Substitutions in a minibinder against a bacterial DUF2267 protein

The target was a bacterial DUF2267 domain-containing protein, with this sequence: MNFEKYVANGNLFLKELAEELGVPGDKDRAGRILRAVLHALRRRLTPEEFLDLLAQLPMCIKAIAVDGWRITESPDKSIKHVEDLIHAVMEEDRRTAARDLGNEQHAKEAIKAVIRVIKRHVSDGEIKDVEAELPKQLREFIEEA

The starting minibinder had this sequence: SESEQFMIMLLKGLFKTSPKEGYKAFKYLGVISAKQLVRDMTDLAIYYPTDEFSEIVLNALKYIAENDPDEDVRKLAREKYEKLKKAYEEYRS

The two are predicted to dock like this:
């Protein structure tokens, strides 16, 4: 296994994300924001659907996504509205949320940026499968990102 | 290396809560073969020993040794379990 290829692909993903977030070159901030968004999505999706999403992402991104995962728990269906998702993301980035995400409106735009980058790397069919598990407001948020 | 640290993070994330669910998820992701997983997780735990990671890998290897449908995978997992167990005991001494 050539582990160096995994880091290179992960760094390209983070570079793309940093640019999408408006912080070109700041891979550390991009990585923290990405982790927070993936962990919030992980809480809402079934484990099977989350793993399907991850299957199409680079290895290093998979590692970030599963870090600390309690994979046997049911999805947290209390995450129903866009505001619930925003709060979950800010909670996952609790230590640095003010610096990385700012207020809720800036956090919302950062989440959209992450979703746009994911949508460029993942098939349309997989995005529709993710949306099928989500309530209307969250589904529309992902579509409009 | 940095890429080895990401593999350690992946393995810990998948296997910590349940070796059974972690193995199922790992095979679903399809990153590498079961035999390569058994070799890599053992080598990583020997080279980067910690109490947490070493115990996670020992539990995963035991599960694989007892439960994989392929006799060759089970045999390899038993071999690697004993190798890691010995190395881990030396690390703690």
């Amino acid at each position: 296994m050539n582990f160096e290829k995994y880091v290179a692909n992960g760094n390209l993903f983070l570079k793309e994300l940093a640019e999408e977030l408006g912080v070109p070159g700041d891979k550390d901030r991009a990585g923290r924001i990405l982790r927070a968004v993936l962990h919030a999505l992980r809480r809402r999706l079934t484990p099977e659907e989350f793993l399907d999403l991850l299957a199409q992402l680079p290895m290093c991104i998979k590692a970030i996504a599963v870090d600390g995962w309690r994979i046997t728990e049911s999805p947290d269906k209390s995450i129903k509205h866009v505001e619930d998702l925003i709060h979950a993301v800010m909670e996952e980035d609790r230590r640095t949320a003010a610096r990385d995400l700012g207020n809720e409106q800036h956090a919302k735009e950062a989440i959209k940026a992450v979703i746009r980058v994911i949508k460029r790397h993942v098939s349309d069919g997989e995005i529709k499968d993710v949306e099928a598990e989500l309530p209307k407001q969250l589904r529309e948020f992902i579509e409009e990102a | 290396s940095e890429s080895e640290q990401f593999m350690i993070m992946l393995l810990k994330g998948l296997f910590k809560t349940s070796p059974k669910e972690g193995y199922k998820a790992f095979k679903y992701l399809g990153v590498i073969s079961a035999k390569q997983l058994v070799r890599d997780m053992t080598d990583l735990a020997i080279y980067y020993p910690t109490d947490e990671f070493s115990e996670i890998v020992l539990n995963a290897l035991k599960y694989i040794a007892e439960n994989d449908p392929d006799e060759d995978v089970r045999k390899l997992a038993r071999e690697k379990y004993e190798k890691l167990k010995k190395a881990y005991e030396e690390y703690r001494s």

Every structure and outcome described here was predicted by computation, and none was measured in an experiment.

The first round made p.Ile32Trp in a binder loop, where the isoleucine rested against target Met1. In this variant, predicted recognition of the target was far poorer, and the starting sequence remained the working design. The variant could not be placed on the target reliably, so the tryptophan's contacts were unknown. Its broad ring may have been too large for the space.

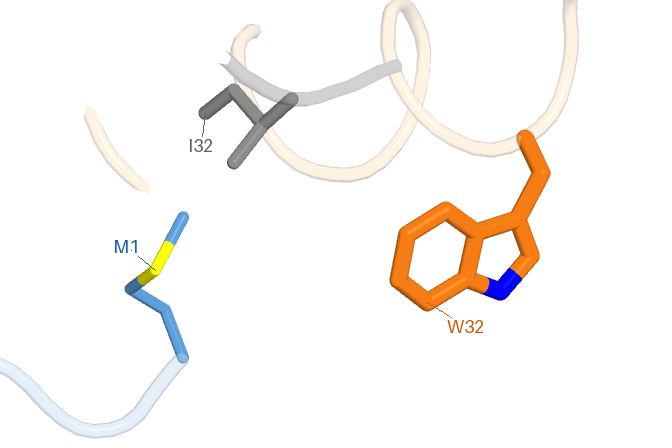
Close-up of p.Ile32Trp laid onto the earlier design's pose near target Met1, with the old side chain gray, the new one orange and the target's residues blue. Each close-up shows one of several predicted models, with close polar atoms joined by dashes; the text follows the consensus of the predictions, so the two can differ.

Round two made p.Leu14Tyr in the binder's first helix, where the leucine touched target Val66. With tyrosine in place, the binder was expected to bind much worse, and the substitution was dropped. No trustworthy bound arrangement emerged. A contact between aliphatic side chains probably had little room for a longer ring with a polar tip.

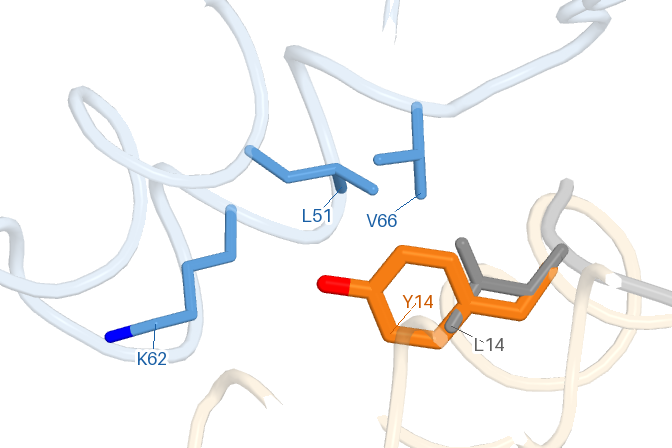
The p.Leu14Tyr site with target Leu51, Lys62 and Val66.

Round three made p.Gly13Arg one position earlier, where the glycine only grazed target Val66 and Trp69. The change was predicted to be strongly destabilizing for binding and was not kept. The modelled complex was too uncertain to show arginine's contacts. One possibility is that the helix passed too close to the target here to admit a long side chain.

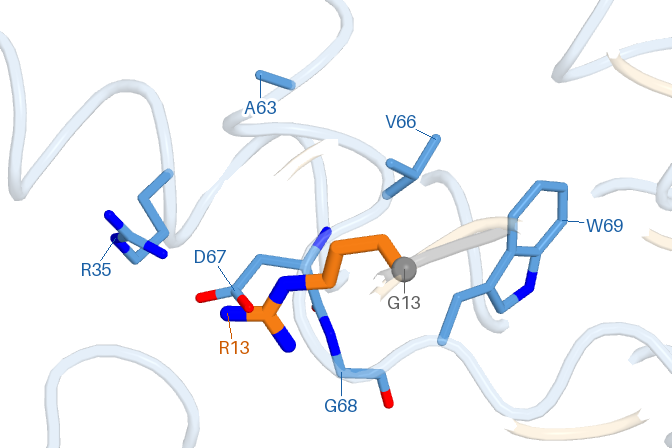
The p.Gly13Arg variant overlaid on the earlier design's pose, with target Arg35, Ala63, Val66, Asp67, Gly68 and Trp69.

Round four made p.Met9Gln, replacing a first-helix methionine that lay against target Ala63 and Asp67. The interface was predicted to be less stable, so methionine stayed. This variant also lacked a dependable position on the target. Glutamine is similar in length but ends in a polar amide, which suggests that methionine's nonpolar character mattered beside the alanine.

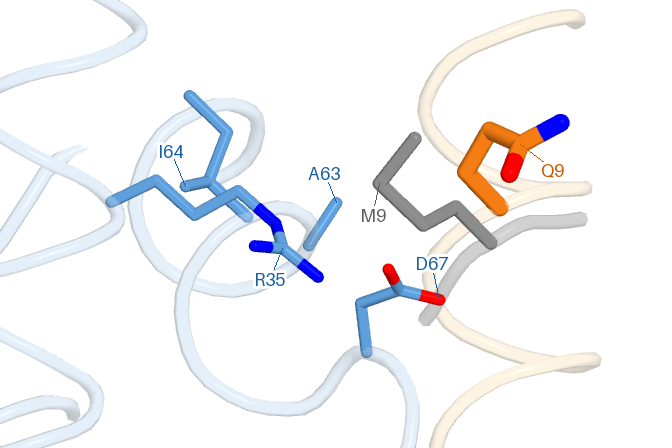
The p.Met9Gln site with target Arg35, Ala63, Ile64 and Asp67.

Round five made p.Gly13Tyr, at the binder glycine that skimmed target Val66 and Trp69. Predicted binding trailed far behind that of the working design, and glycine was retained. There was no reliable complex to inspect. Arginine and tyrosine differ in chemistry but are both large, so bulk was the likeliest shared problem, although small replacements went untested.

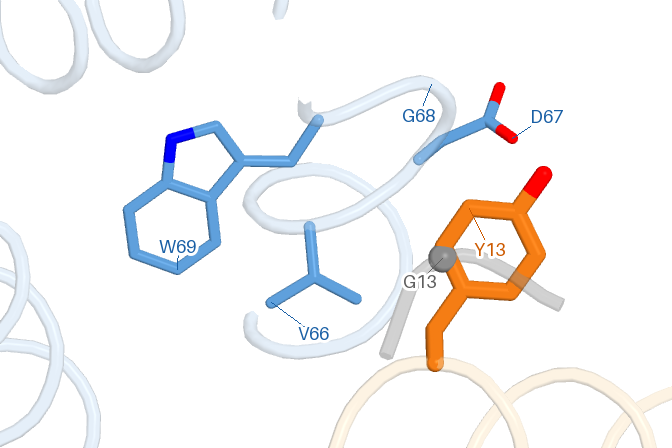
The p.Gly13Tyr site with target Val66, Asp67, Gly68 and Trp69.

Round six made p.Phe6Tyr in the first helix, where the phenylalanine sat against target Cys60, Ala63 and Ile64. Predicted recognition of the target was better in this variant, and it became the working design. Tyrosine kept those contacts and added target Met59, while binder Asp40 came into contact with target Phe3. The ring still covered the nonpolar patch, and its hydroxyl may have shifted the binder into a closer fit, though no hydrogen bond to the target accounted for the gain.

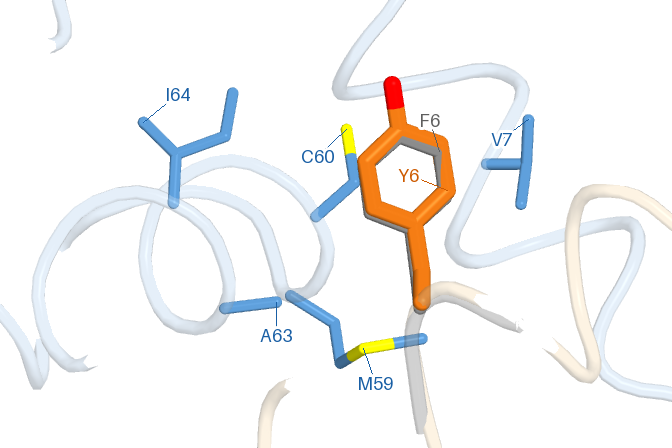
The p.Phe6Tyr site with target Val7, Met59, Cys60, Ala63 and Ile64.

Round seven made p.Lys24Met in the second helix, at a lysine with no persistent target contact. With methionine there, the binder was expected to bind worse, and the change was left out. Methionine made no lasting contact either, so the contacts did not explain the result. Losing a positive charge in the neighborhood of target Glu48 could have contributed.

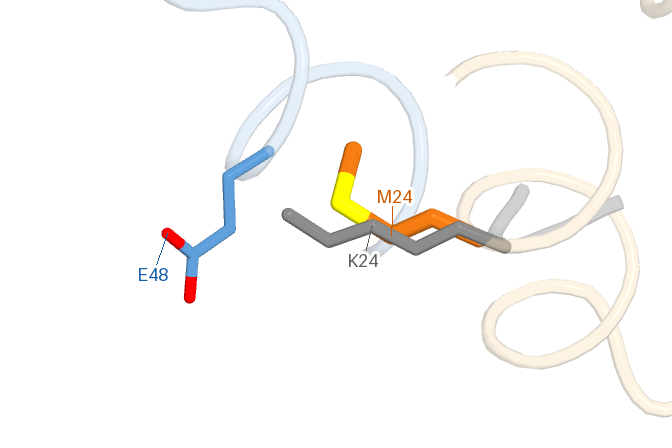
The p.Lys24Met site with target Glu48.

Round eight made p.Ser3Gly near the start of the first helix, where the serine touched target Phe3 and Val7. The prediction was strongly stabilizing for binding, and glycine joined Tyr6 in the working design. Its backbone formed a hydrogen bond to target Glu4, and binder Leu44 gained contact with target Phe3. Glycine usually costs a helix some stability, but removing the side chain here probably let the two proteins sit closer together.

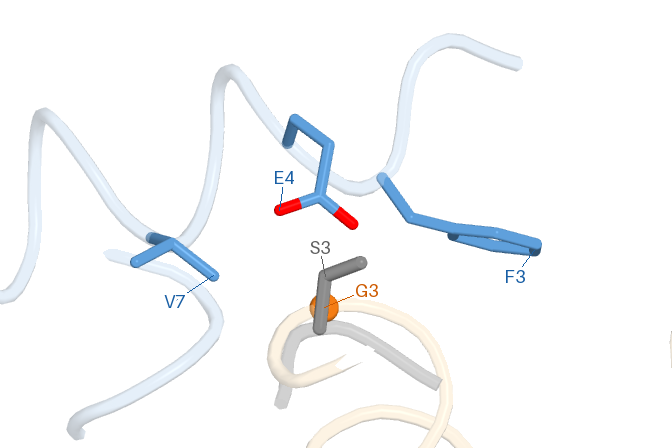
The p.Ser3Gly site with target Phe3, Glu4 and Val7.

Round nine made p.Met7Tyr, at a first-helix methionine that leaned on target Phe3. The resulting interface was computed to be far less stable, and methionine was kept. Tyrosine reached target Met1 as well as Phe3, but binder Leu29 lost its contact with target Lys62. Either the rigid ring or its hydroxyl may have fitted poorly and disturbed the packing elsewhere.

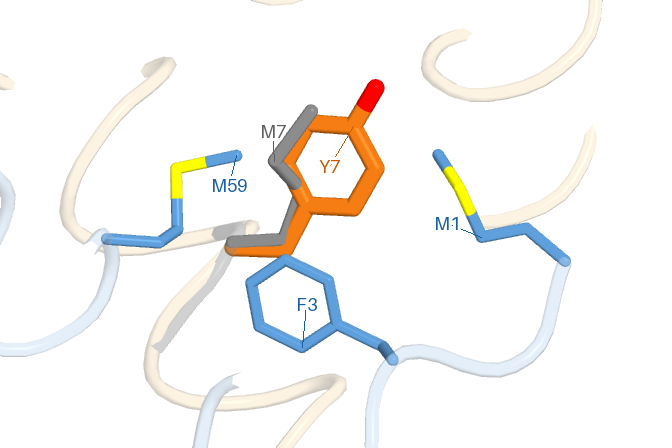
The p.Met7Tyr site with target Met1, Phe3 and Met59.

Round ten made p.Gly3Leu, replacing the glycine whose backbone bonded to target Glu4. Modelled binding fell far short of the working design's, so glycine stayed. Leucine touched target Phe3, Glu4 and Val7, but the backbone hydrogen bond disappeared. Binder Glu2, Glu4 and Tyr6 also lost their respective contacts with target Val7, Phe3 and Ile64. Given that serine also ranked below glycine, a side chain here seemed to wedge the helix away from the target.

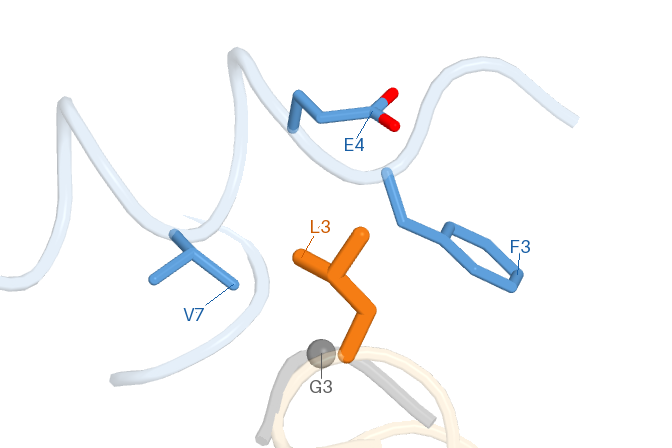
The p.Gly3Leu site with target Phe3, Glu4 and Val7.

Round eleven made p.Leu29Gly in the second helix, where the leucine nestled among target Leu51, Leu54, Ala55 and Lys62. Recognition of the target was predicted to be much poorer, and the variant was set aside. Glycine held none of those contacts. Removing the side chain probably left a hydrophobic hollow unfilled and may also have loosened the helix.

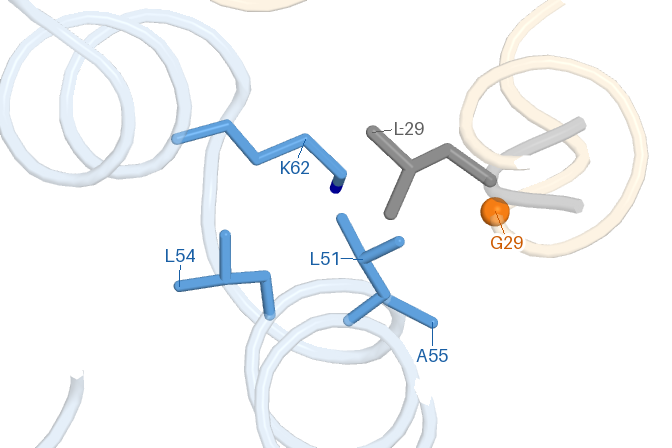
The p.Leu29Gly site with target Leu51, Leu54, Ala55 and Lys62.

Round twelve made p.Tyr28Lys at the neighboring position, where the tyrosine lay on target Leu51 and Asp52 and hydrogen-bonded to the latter. With lysine in place, the binder was expected to bind better, and the substitution was carried forward alongside Gly3 and Tyr6. Lysine kept both partners, reached target Glu48 and formed a salt bridge with target Asp52. Its charge likely suited this acidic edge, while its hydrocarbon stem could still cover the leucine.

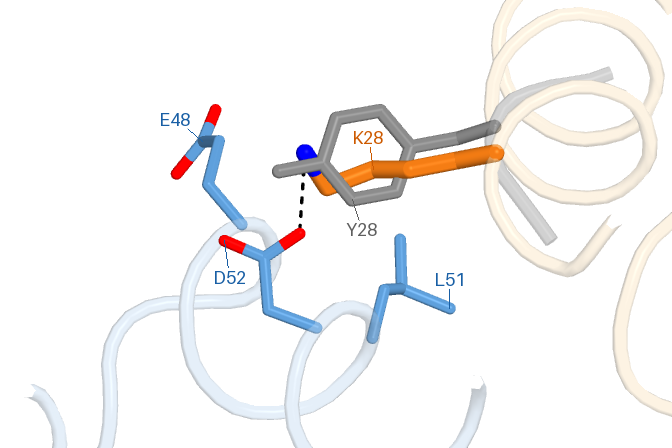
The p.Tyr28Lys site with target Glu48, Leu51 and Asp52.

Round thirteen made p.Glu2Met at the beginning of the first helix, where the glutamate contacted target Val7. The computed verdict was neutral for binding, and the working design was unchanged. Methionine only brushed target Glu4 and Val7, while the backbone of binder Val31 gained a hydrogen bond to target Tyr6. These shifts may have offset each other, or the position may simply have contributed little.

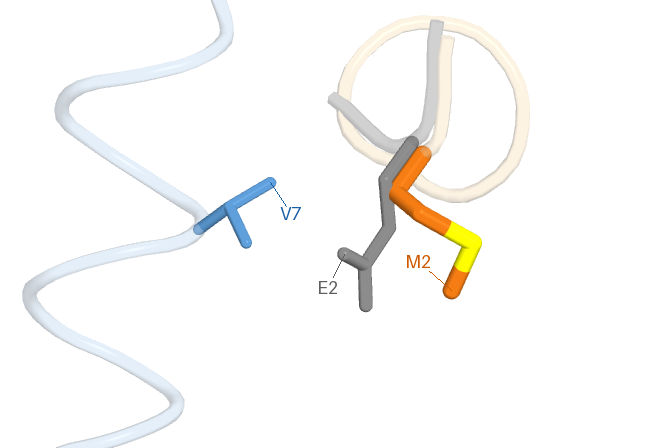
The p.Glu2Met site with target Val7.

Round fourteen made p.Glu21Ser in the second helix, where the glutamate made only glancing contact with target Ile71 and Thr72. The interface was predicted to be about as stable as before, so glutamate remained. Serine just reached target Ile71. Binder Asp43 and Leu44 picked up target Met1 as binder Ile32 let go of it, and binder Thr17 lost both its hydrogen bond to the target Trp69 backbone and its contact with target Ile71. The rim apparently could trade contacts at little net cost.

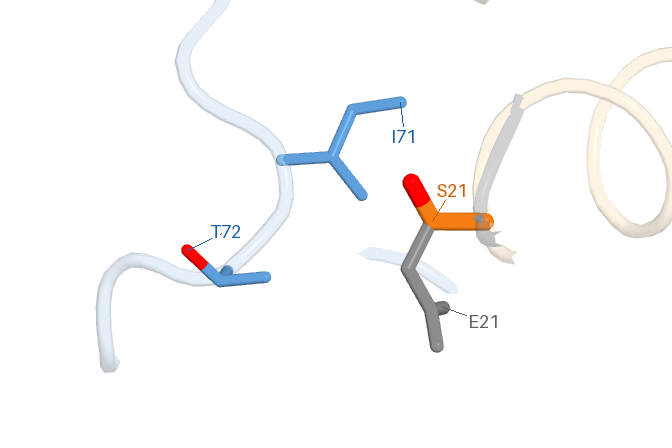
The p.Glu21Ser site with target Ile71 and Thr72.

Round fifteen made p.Met7Phe, at a methionine that by then touched both target Phe3 and Met59. Predicted binding resembled that of the working design, which kept its methionine. Phenylalanine preserved both contacts and added target Met1. Since a ring was tolerated, tyrosine's hydroxyl became the likelier culprit in round nine, perhaps because it was costly to bury among nonpolar groups. The comparison was imperfect, as binder position 28 had changed in between.

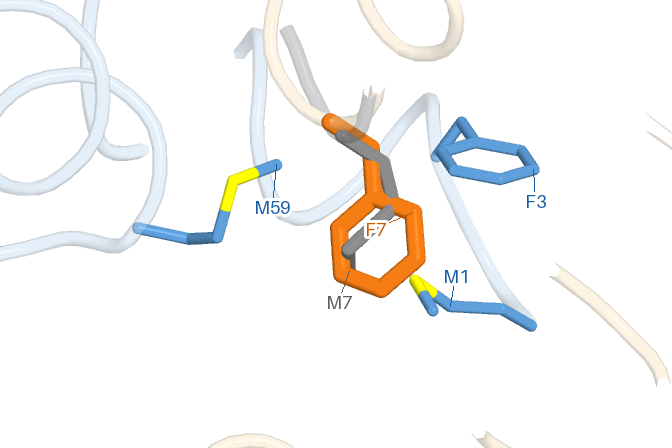
The p.Met7Phe site with target Met1, Phe3 and Met59.

Round sixteen made p.Leu29Tyr, at the leucine seated among target Leu51, Leu54, Ala55 and Lys62. Modelled recognition was far poorer in this variant, and leucine was retained. Tyrosine touched the same residues and hydrogen-bonded to the target Leu51 backbone, and binder Thr17 reached target Thr72. However, binder Leu14 lost target Val66, and binder Lys28 lost target Glu48 and Leu51. The larger ring probably pushed its neighbors off the surface, so this site appeared to suit a size between glycine and tyrosine.

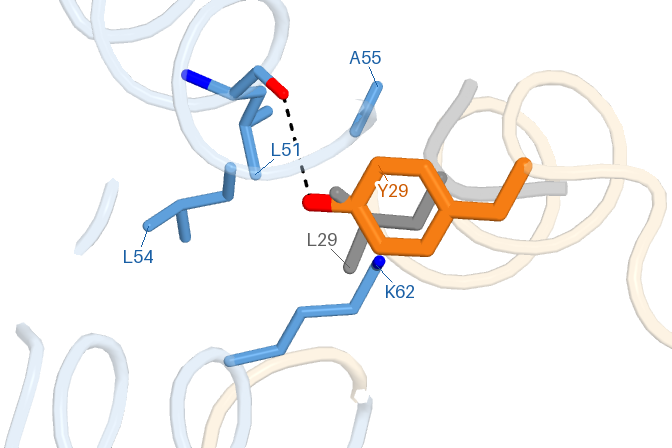
The p.Leu29Tyr site with target Leu51, Leu54, Ala55 and Lys62.

Round seventeen made p.Asp40Leu in the third helix, where the aspartate adjoined target Phe3. With leucine there, the binder was expected to bind about equally well, and aspartate stayed. Leucine touched the same ring, and binder Thr17 gained contact with target Thr72. The position may have been too exposed to solvent for a more hydrophobic side chain to pay off.

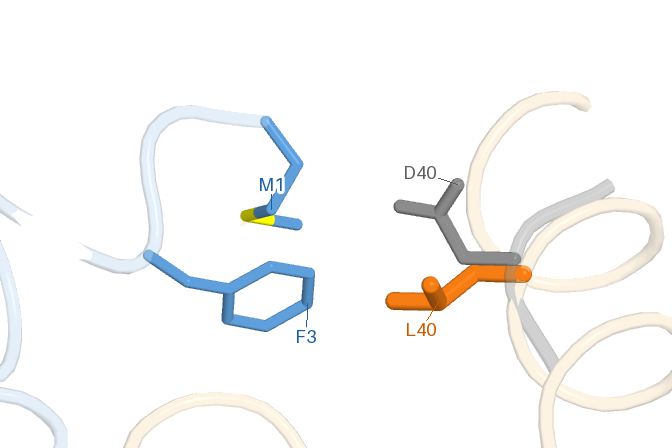
The p.Asp40Leu site with target Met1 and Phe3.

Round eighteen made p.Leu10Val in the first helix, where the leucine fitted against target Met59, Lys62 and Ala63. The change was computed to be strongly destabilizing for binding and was discarded. Valine kept the same partners, but binder Tyr6 moved off target Met59 and Ile64 and onto Val7. Binder Leu14 gained target Trp69, while binder Thr17 lost its hydrogen bond to that residue's backbone. Valine is shorter, branches nearer the backbone and favors helices less, so it may have altered how the whole helix sat.

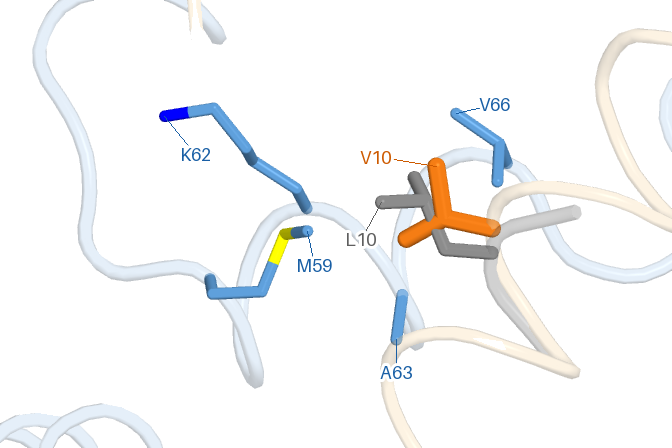
The p.Leu10Val site with target Met59, Lys62, Ala63 and Val66.

The best design overall carried p.Ser3Gly, p.Phe6Tyr and p.Tyr28Lys. It ranked far above the start in predicted binding, and its interface was modelled with confidence.

Its sequence was: SEGEQYMIMLLKGLFKTSPKEGYKAFKKLGVISAKQLVRDMTDLAIYYPTDEFSEIVLNALKYIAENDPDEDVRKLAREKYEKLKKAYEEYRS

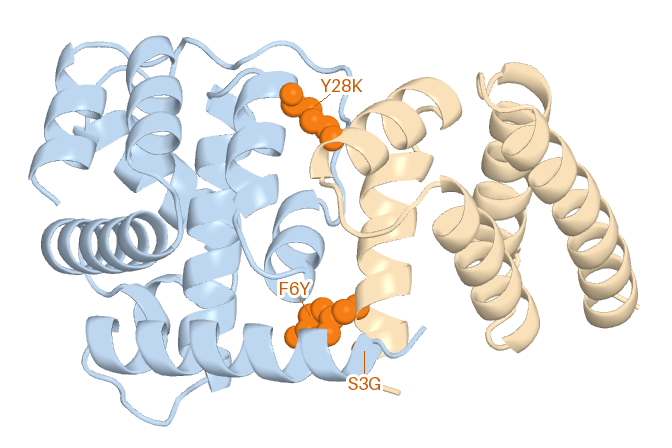
The whole final complex, with the target pale blue, the binder pale orange and the side chains that differ from the start as orange spheres.

Taken together, the predictions favored a binder whose first helix lay close along a largely nonpolar target surface. That meant glycine at binder position 3, with its backbone bonded to target Glu4, and tyrosine at 6 over target Met59, Cys60, Ala63 and Ile64. Further along the binder, they favored methionine at 9 and leucine at 10 around target Ala63, then glycine at 13 and leucine at 14 near target Val66. Binder position 7 accepted methionine or phenylalanine against target Phe3.

Beyond that helix, the predictions favored leucine at binder position 29 among target Leu51, Leu54, Ala55 and Lys62, and lysine at 28 facing target Glu48 and Asp52. They also preferred the binder's isoleucine at 32 to tryptophan and, for unclear reasons, its lysine at 24 to methionine. Binder positions 2, 21 and 40 each tolerated the one replacement tried.

The predictions argued against bulky side chains at binder positions 3 and 13, large rings at 14, 29 and 32, shortening the leucines at 10 and 29, and the polar ends of tyrosine at 7 and glutamine at 9. Extra contacts at a substituted residue were a poor guide on their own, and the favored side chains were those that fitted their site while leaving the rest of the interface seated.